Researcher: The target is subunit IIA of a PTS sugar transporter from Enorma phocaeensis, or possibly one domain of it. Its site is mostly loops and neighbouring helices, and the binder is a 66-residue minibinder.

Target sequence: MLQPELFARNVQLQGGPDAYIDYLGSLCIAGEFADEDFIRDVHLRERISSTAFTERLAIPHSIDTYAARSFIAVLHNDTSIPWGRHDVNFVLLIGIAREDMGYFRDVLDIIIELFSSVDDTMRLMQTDTFEEFLRAFTHDLG

Starting binder: QNSGYEFVPNYYFTLFEAAKAKGEEAIDIVKEYLKEQIDGLESGEMDEDKKELLELLKELLKELEQ

In silico complex, binder last:
């Protein structure tokens, strides 16, 4: 799910959430995880209701379009970015392949566990590299 | 069509169930998120899909508030 090619660090863009969705989406397309139809569906989803879940996290995802391969594309910024009514440090763009439907629940379970804990959120904030983020993100999986 | 899976209802339902399983802190966070989502939907243009979503969100919030 997490891939080093789908990890972005300290990226600041103009154009709000749409720009960040396009940025992470371009990484996903280049890696053959998703196509333009998927990314268009993520844009449509975000317009229904903001996916800024907490003060530090947005979790853009599709309405009903599958990814070619399941993934979590990550942006981790020290300086927050505006997203809906929040300013977020993490953007986790989630794509689920048709054969992996159970993973959506598993991913959201991890996200809730980590980002409902101040200690776990701060531990994630302190990471820098993909390997550090991966280790922190998966540390409490069991 | 494109799929038989609806990520949006499942997104909110999964957040709801995960919060209940995790406990009080997660429940409080998801309750505040649902309130914000409901407010956002009610403040914008309404269509049939948003009406269905709004009904779901209100039910989930009500269950967390017990």
């Amino acid at each position: 799910m997490l891939q080093p090619e789908l990890f972005a660090r300290n990226v600041q863009l103009q154009g709000g959430p749409d720009a960040y969705i396009d940025y992470l989406g371009s990484l996903c397309i280049a890696g053959e995880f998703a196509d333009e139809d998927f990314i268009r569906d993520v844009h449509l989803r975000e317009r229904i209701s903001s996916t800024a879940f907490t003060e530090r996290l947005a979790i853009p995802h599709s309405i009903d379009t599958y990814a070619a391969r399941s993934f979590i594309a990550v942006l981790h910024n020290d300086t927050s970015i505006p997203w809906g009514r929040h300013d977020v440090n993490f953007v986790l763009l989630i794509g689920i392949a048709r054969e992996d439907m159970g993973y959506f629940r598993d991913v959201l379970d991890i996200i809730i566990e980590l980002f409902s804990s101040v200690d776990d959120t701060m531990r994630l904030m302190q990471t820098d590299t993909f390997e550090e983020f991966l280790r922190a993100f998966t540390h409490d999986l069991g | 069509q494109n799929s038989g899976y609806e990520f949006v209802p499942n997104y909110y339902f999964t957040l709801f169930e995960a919060a209940k399983a995790k406990g009080e802190e997660a429940i409080d966070i998801v309750k505040e998120y649902l309130k914000e989502q409901i407010d956002g939907l009610e403040s914008g243009e309404m269509d049939e899909d948003k009406k269905e979503l709004l009904e779901l969100l209100k039910e989930l919030l009500k269950e967390l508030e017990q």

Modeller: Every structure and outcome here is computed, with no experiment to confirm it. Mutations are always in the binder, and each mutant is built on and compared with the best design so far.

Researcher: Before I order E25N, does it hurt binding?

Modeller: Yes, predicted binding suffers badly. Glu25, in the binder's second helix, only grazes target Ser116, yet with asparagine the binder has no reliable placement. So slight a contact doesn't explain the loss.

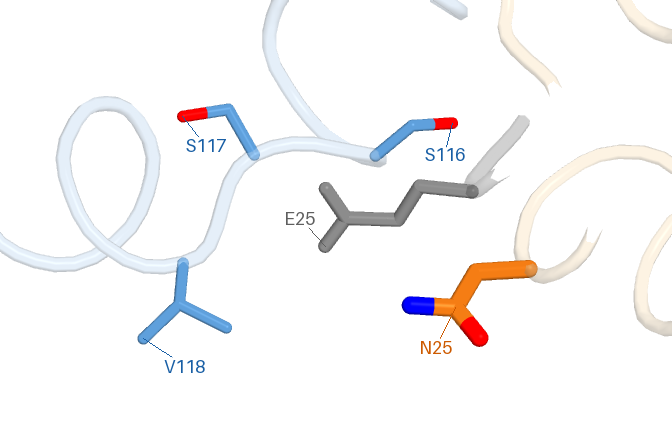
E25N near target Ser116, Ser117 and Val118, with the old side chain gray, the new one orange and target residues blue. Each close-up shows one of several predicted models, with close polar atoms joined by dashes; a bond that most other predictions lack is treated as absent in the text.

Researcher: Is binding gained or reduced with F7I+V8E+E32R?

Modeller: Gained, in the prediction, and all three carry forward. In the binder's opening loop, Phe7 reaches target Ile96, Met101 and Phe104, while the smaller Ile7 lies along target Asp64 to Tyr66. In the first helix, Val8 merely rests against target Arg45, whereas Glu8 forms a salt bridge with it and hydrogen bonds to target His61 and the Ile63 backbone. Position 32, previously unengaged, now bonds to target His86 and the Phe53 backbone. The new polar pairings plausibly help, but no single mutation can take the credit.

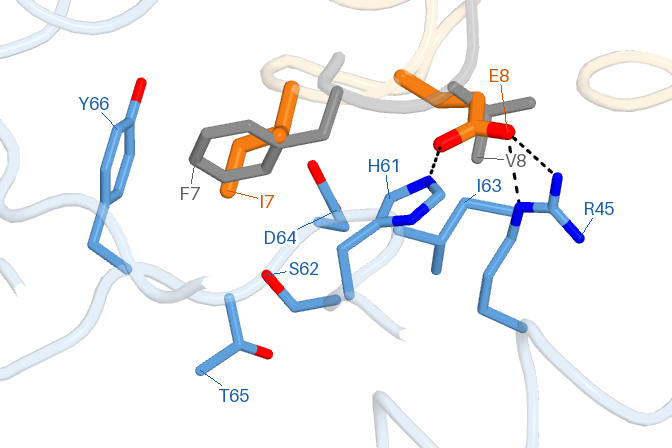
F7I+V8E with target Arg45 and the loop from His61 to Tyr66.

Researcher: Is E36K bad news for binding?

Modeller: Yes, predicted binding falls. Glu36, in the second helix, lies against target Arg85. With lysine the binder sits differently, and this position meets target Asp64 and Tyr66. A positive charge is probably unwelcome beside the arginine.

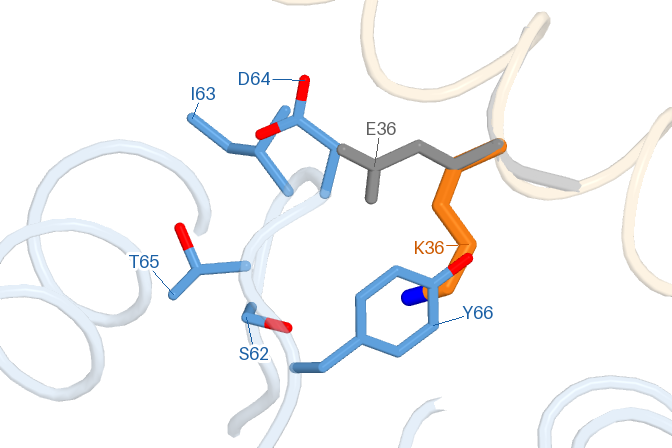
E36K near target Asp64 and Tyr66, with the earlier binder laid onto the new pose.

Researcher: Weaker or stronger: the binder with Y5R+I7L+Y33F?

Modeller: Much weaker, as modelled. Tyr5 leans on target Ile63 and Asp64, while Arg5 hardly reaches Asp64. Leu7 trades target Thr65 for Met101, and neighbouring binder Glu6 loses its hydrogen bonds to the target loop. Phe33 keeps its packing but lacks the hydroxyl that bonds to target Arg45. Any of these could contribute.

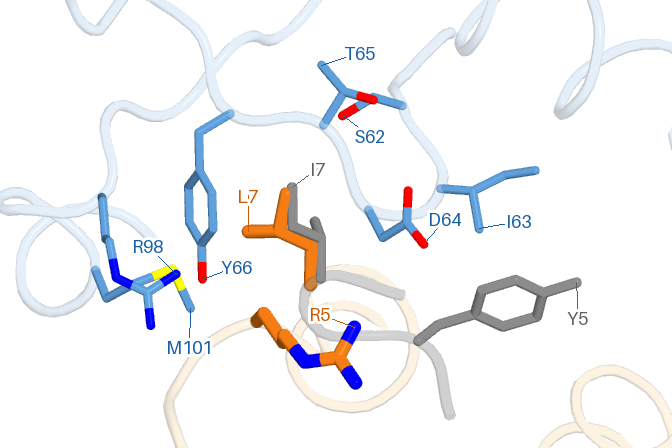
Y5R+I7L near target Ile63, Asp64, Tyr66 and Met101.

Researcher: Is the E25D mutant worse at binding than the best design so far?

Modeller: Yes, it is predicted to be far worse, with no dependable bound arrangement. Aspartate keeps the charge, so charge alone seems insufficient. Like asparagine, it is shorter and less suited to a helix than glutamate, which may matter more than the faint touch on target Ser116.

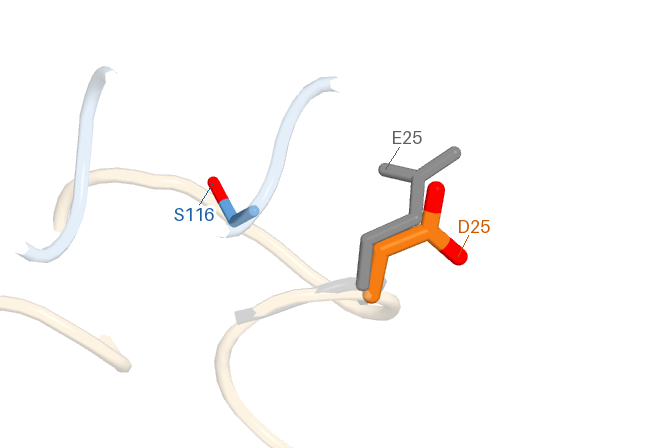
E25D near target Ser116, with the mutant laid onto the earlier pose.

Researcher: Before E8V+Y11F+Y33R goes on the order sheet, does it hurt binding?

Modeller: Yes, severely in the prediction, which finds no convincing pose. The mutant removes the acid that pairs with target Arg45, strips the hydroxyl from Tyr11 beside target His61 and Phe104, and puts a charge where Tyr33 covers target Ala52 and Phe53. Their effects can't be separated.

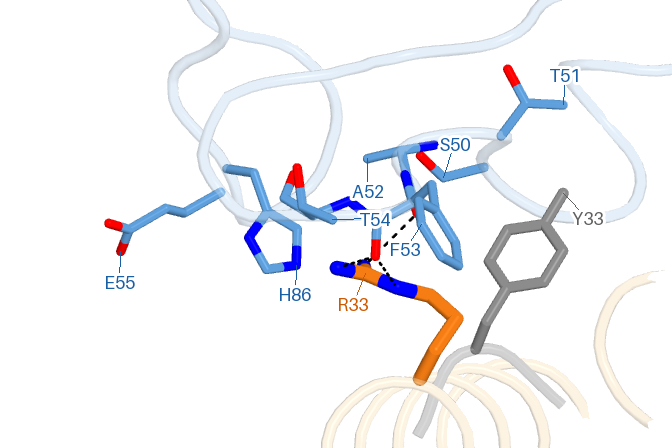
Y33R with target Ser50 to Glu55 and His86.

Researcher: Does T14E+L15W+A19L gain or lose binding?

Modeller: It loses a great deal of predicted binding, and its placement becomes uncertain. These first-helix positions face a largely hydrophobic surface: Thr14 meets target Arg105 and Leu108, Leu15 nestles among target Phe53, Leu108 and Ile112, and Ala19 brushes that isoleucine. Added charge or bulk may fit poorly there.

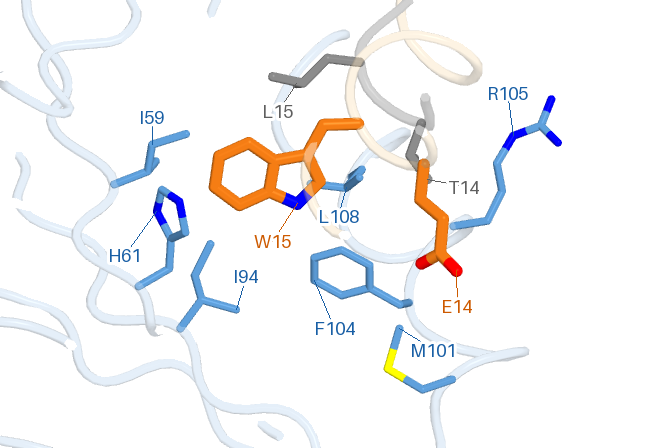
T14E+L15W near target Ile59, Phe104, Arg105 and Leu108.

Researcher: Would E8Y+A26H+Q37A be bad news?

Modeller: Yes, very bad for predicted binding, with no trustworthy pose. Tyrosine cannot replace Glu8's salt bridge, and alanine cannot make Gln37's hydrogen bonds to target Arg45, Ser49 and the Ser50 backbone. His26 also adds bulk where alanine just skims target Ile112 and Ser116.

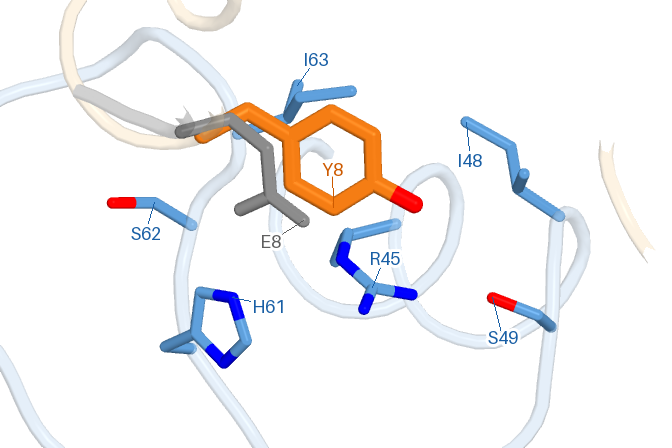
E8Y near target Arg45, His61 and Ile63, with the mutant laid onto the earlier pose.

Researcher: Is the binder weaker or stronger with E17R?

Modeller: Neither; predicted binding is about the same, so Glu17 stays. From the first helix it forms a salt bridge with target Arg105. Arg17 sits close to that like charge but pairs with target Asp109, apparently an even trade.

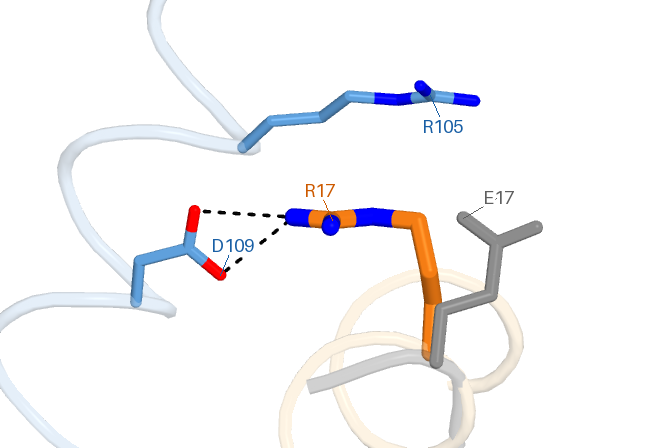
E17R with target Arg105 and Asp109.

Researcher: Does the T14Y mutant bind worse than the best design so far?

Modeller: No, it is predicted to bind better, and T14Y carries forward. Threonine touches target Arg105 and Leu108; tyrosine keeps both and extends to target Met101 and Phe104. The ring probably covers this hydrophobic patch more fully. Binder Ile7 also gains a backbone hydrogen bond with target Ile63.

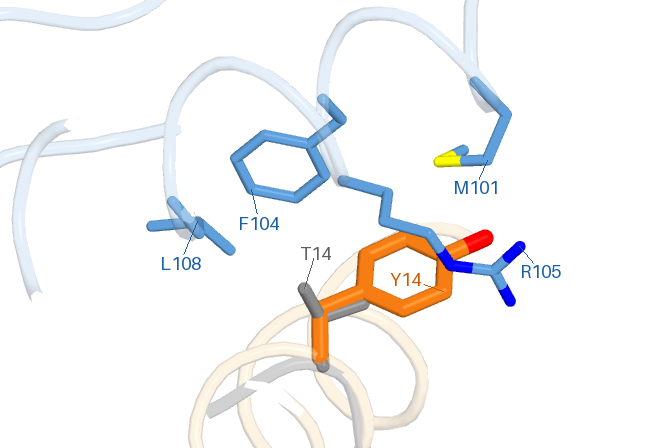
T14Y with target Met101, Phe104, Arg105 and Leu108.

Researcher: If I order Y5F, does binding suffer?

Modeller: No, the prediction is essentially neutral, and Tyr5 stays. Either ring rests on target Ile63, suggesting that the hydroxyl adds little in this binder loop.

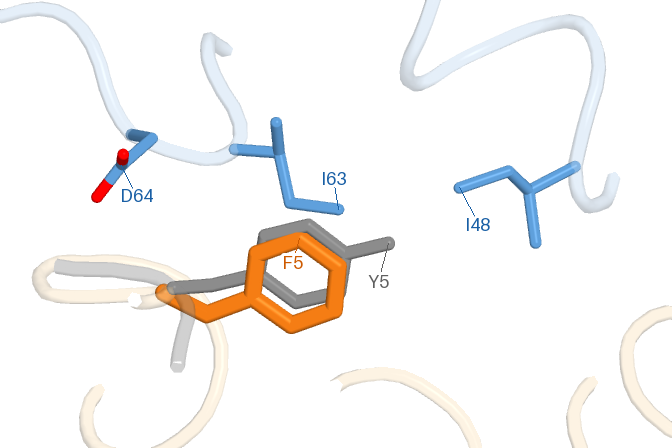
Y5F near target Ile48, Ile63 and Asp64.

Researcher: Is binding gained or reduced with E8V+Q37D+L60Q?

Modeller: Reduced, as modelled. Val8 still touches target Ile63 but gives up Arg45 and His61. Asp37 contacts target Ser49 without glutamine's hydrogen bonds. Position 60, in the third helix, has no lasting target contact either way. The lost polar bonds are a likely cause, though an effect on the fold is possible.

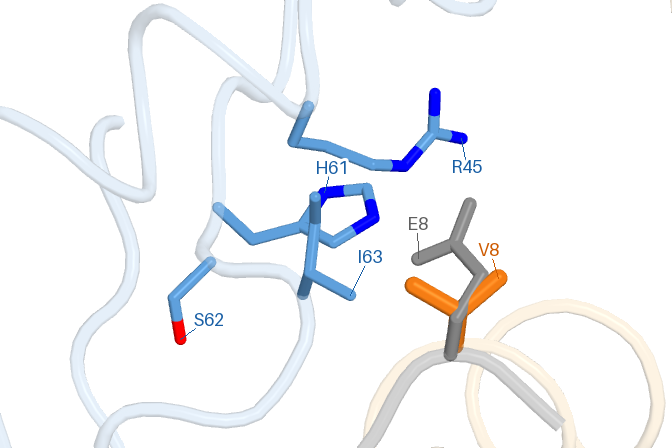
E8V with target Arg45, His61, Ser62 and Ile63.

Researcher: Is Y5E+K22R+Q37Y bad news for the binder?

Modeller: Yes, expected binding drops. Glu5 exchanges packing on target Ile63 for a backbone hydrogen bond to Tyr66. Arg22 keeps lysine's salt bridge to target Glu113 and adds one to Asp109. Tyr37 lies against target Arg45 and Ile48 but loses glutamine's hydrogen bonds. The extra bridge seemingly cannot offset the losses.

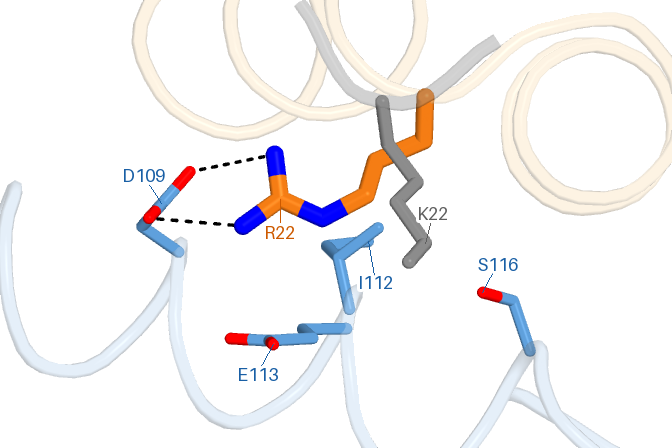
K22R with target Asp109, Ile112, Glu113 and Ser116.

Researcher: Weaker or stronger with Y5F+E8T+Q37S?

Modeller: Far weaker, by prediction. Phe5 loses hold of the target, Thr8 touches target Asp64 instead of bonding to Arg45 and His61, and Ser37 bonds only to target Arg45. Since Y5F alone is neutral, suspicion falls on the other two.

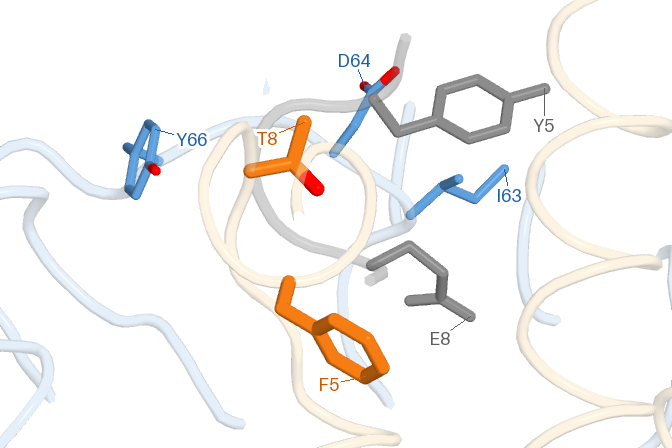
Y5F+E8T near target Ile63, Asp64 and Tyr66, with the earlier binder laid onto the new pose.

Researcher: Is the E8S+E17K+E25D mutant worse than the best design so far?

Modeller: Yes, computed binding is far worse, and no clear pose emerges. It removes the acids that pair with target Arg45 and Arg105. However, E25D alone is similarly damaging in an earlier design, so this says little about those bridges.

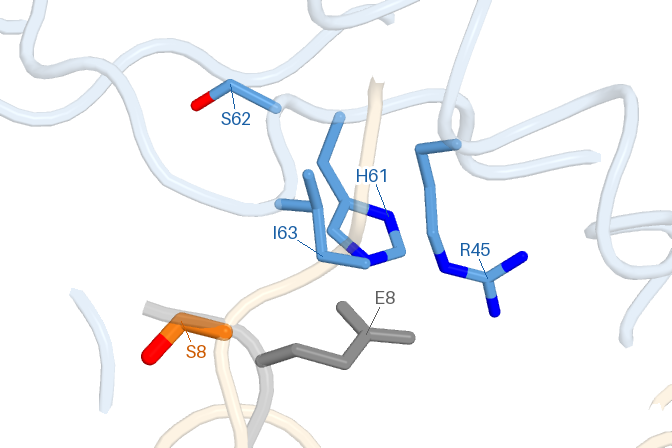
E8S near target Arg45, His61 and Ile63, with the mutant laid onto the earlier pose.

Researcher: Before I order E8Q+L15V+E36T, does it cost binding?

Modeller: Yes, the predicted cost is large, and the binder shifts position. Gln8 leaves target Arg45 and only grazes Arg105, Val15 leaves the hydrophobic patch around target Phe53, and Thr36 moves from target Arg85 to Asp64. Losing charge and hydrophobic bulk together may unseat the binder.

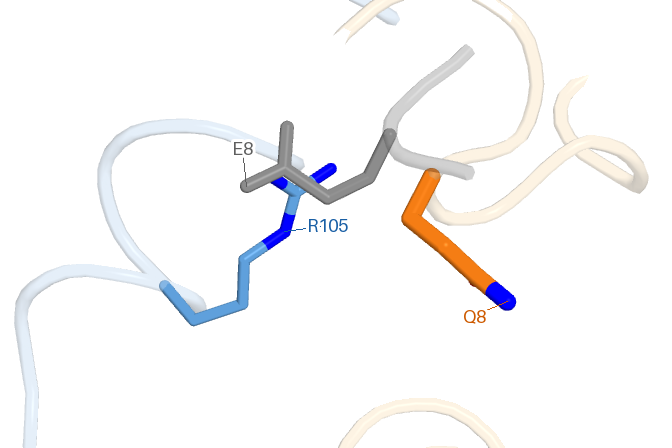
E8Q near target Arg105, with the earlier binder laid onto the new pose.

Researcher: Does binding rise or fall with Y5F+Y12F+Y33F?

Modeller: It falls in the prediction. Each mutation removes a hydroxyl. Phe5 and Phe33 stay packed, but Phe12, in the first helix, loses tyrosine's hydrogen bond to target Arg45. That is a plausible cause, though no mutant isolates it.

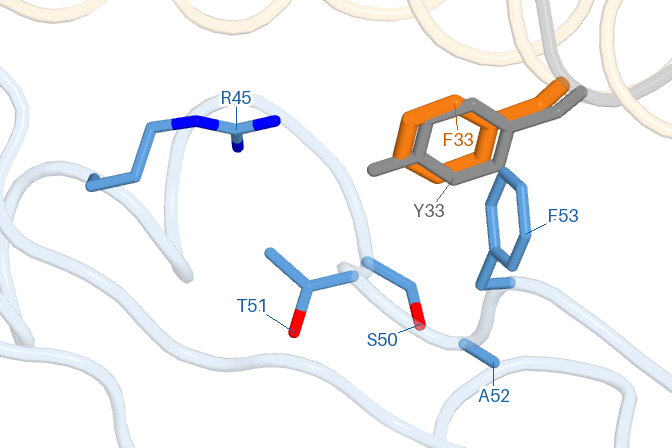
Y33F with target Arg45 and Ser50 to Phe53.

Researcher: Is Q37S on its own bad news?

Modeller: Yes, modelled binding weakens. Serine keeps the hydrogen bond to target Arg45 but loses those to Ser49 and the Ser50 backbone. Glutamine probably has the length and the bonding groups to join all three from the second helix.

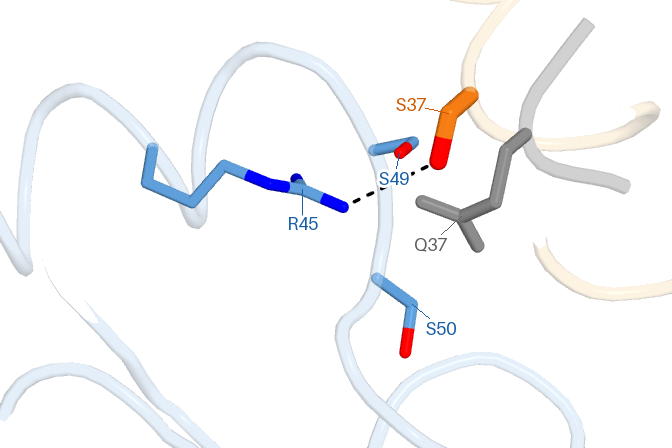
Q37S with target Arg45, Ser49 and Ser50.

Researcher: Weaker or stronger: the binder with E36D?

Modeller: Neither, as predicted, so Glu36 stays. Glutamate rests against target Arg85 and hydrogen bonds to His86, while aspartate forms a salt bridge with that arginine. Either acid seems to suit this spot.

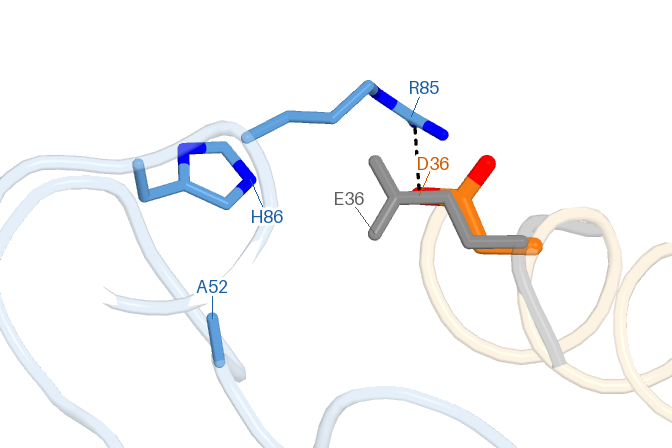
E36D with target Ala52, Arg85 and His86.

Researcher: Which design is best overall?

Modeller: The one carrying F7I+V8E+T14Y+E32R. It is predicted to bind far better than the starting binder, with a confidently modelled interface.

Final sequence: QNSGYEIEPNYYFYLFEAAKAKGEEAIDIVKRYLKEQIDGLESGEMDEDKKELLELLKELLKELEQ

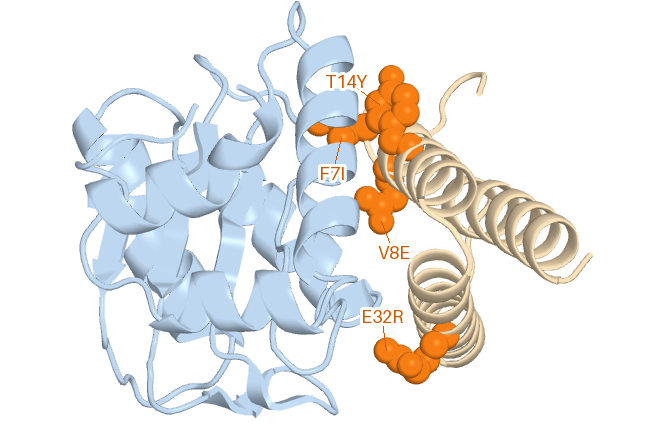
The final complex, with the target pale blue, the binder pale orange and side chains that differ from the start as orange spheres.

Researcher: What does this target want from a binder?

Modeller: The predictions favor polar partners around target Arg45, supplied by binder Glu8, Tyr12 and Gln37. Only Gln37 is tested alone, although every mutant replacing Glu8 fares worse.

They also favor an aromatic ring at binder position 14, over target Met101 and Phe104. Binder Tyr11, Leu15 and Tyr33 cover the hydrophobic surface around target Phe53 and Leu108, and Ile7 follows the target's Ile63 to Tyr66 loop, though their individual worth is uncertain. An acid suits binder position 36, while position 5 tolerates phenylalanine and position 17 arginine. Binder Arg32 is retained but has no steady contact in the final model.

They disfavor lysine at binder position 36, serine at 37, and asparagine or aspartate at 25, where glutamate appears to matter despite scarcely touching the target.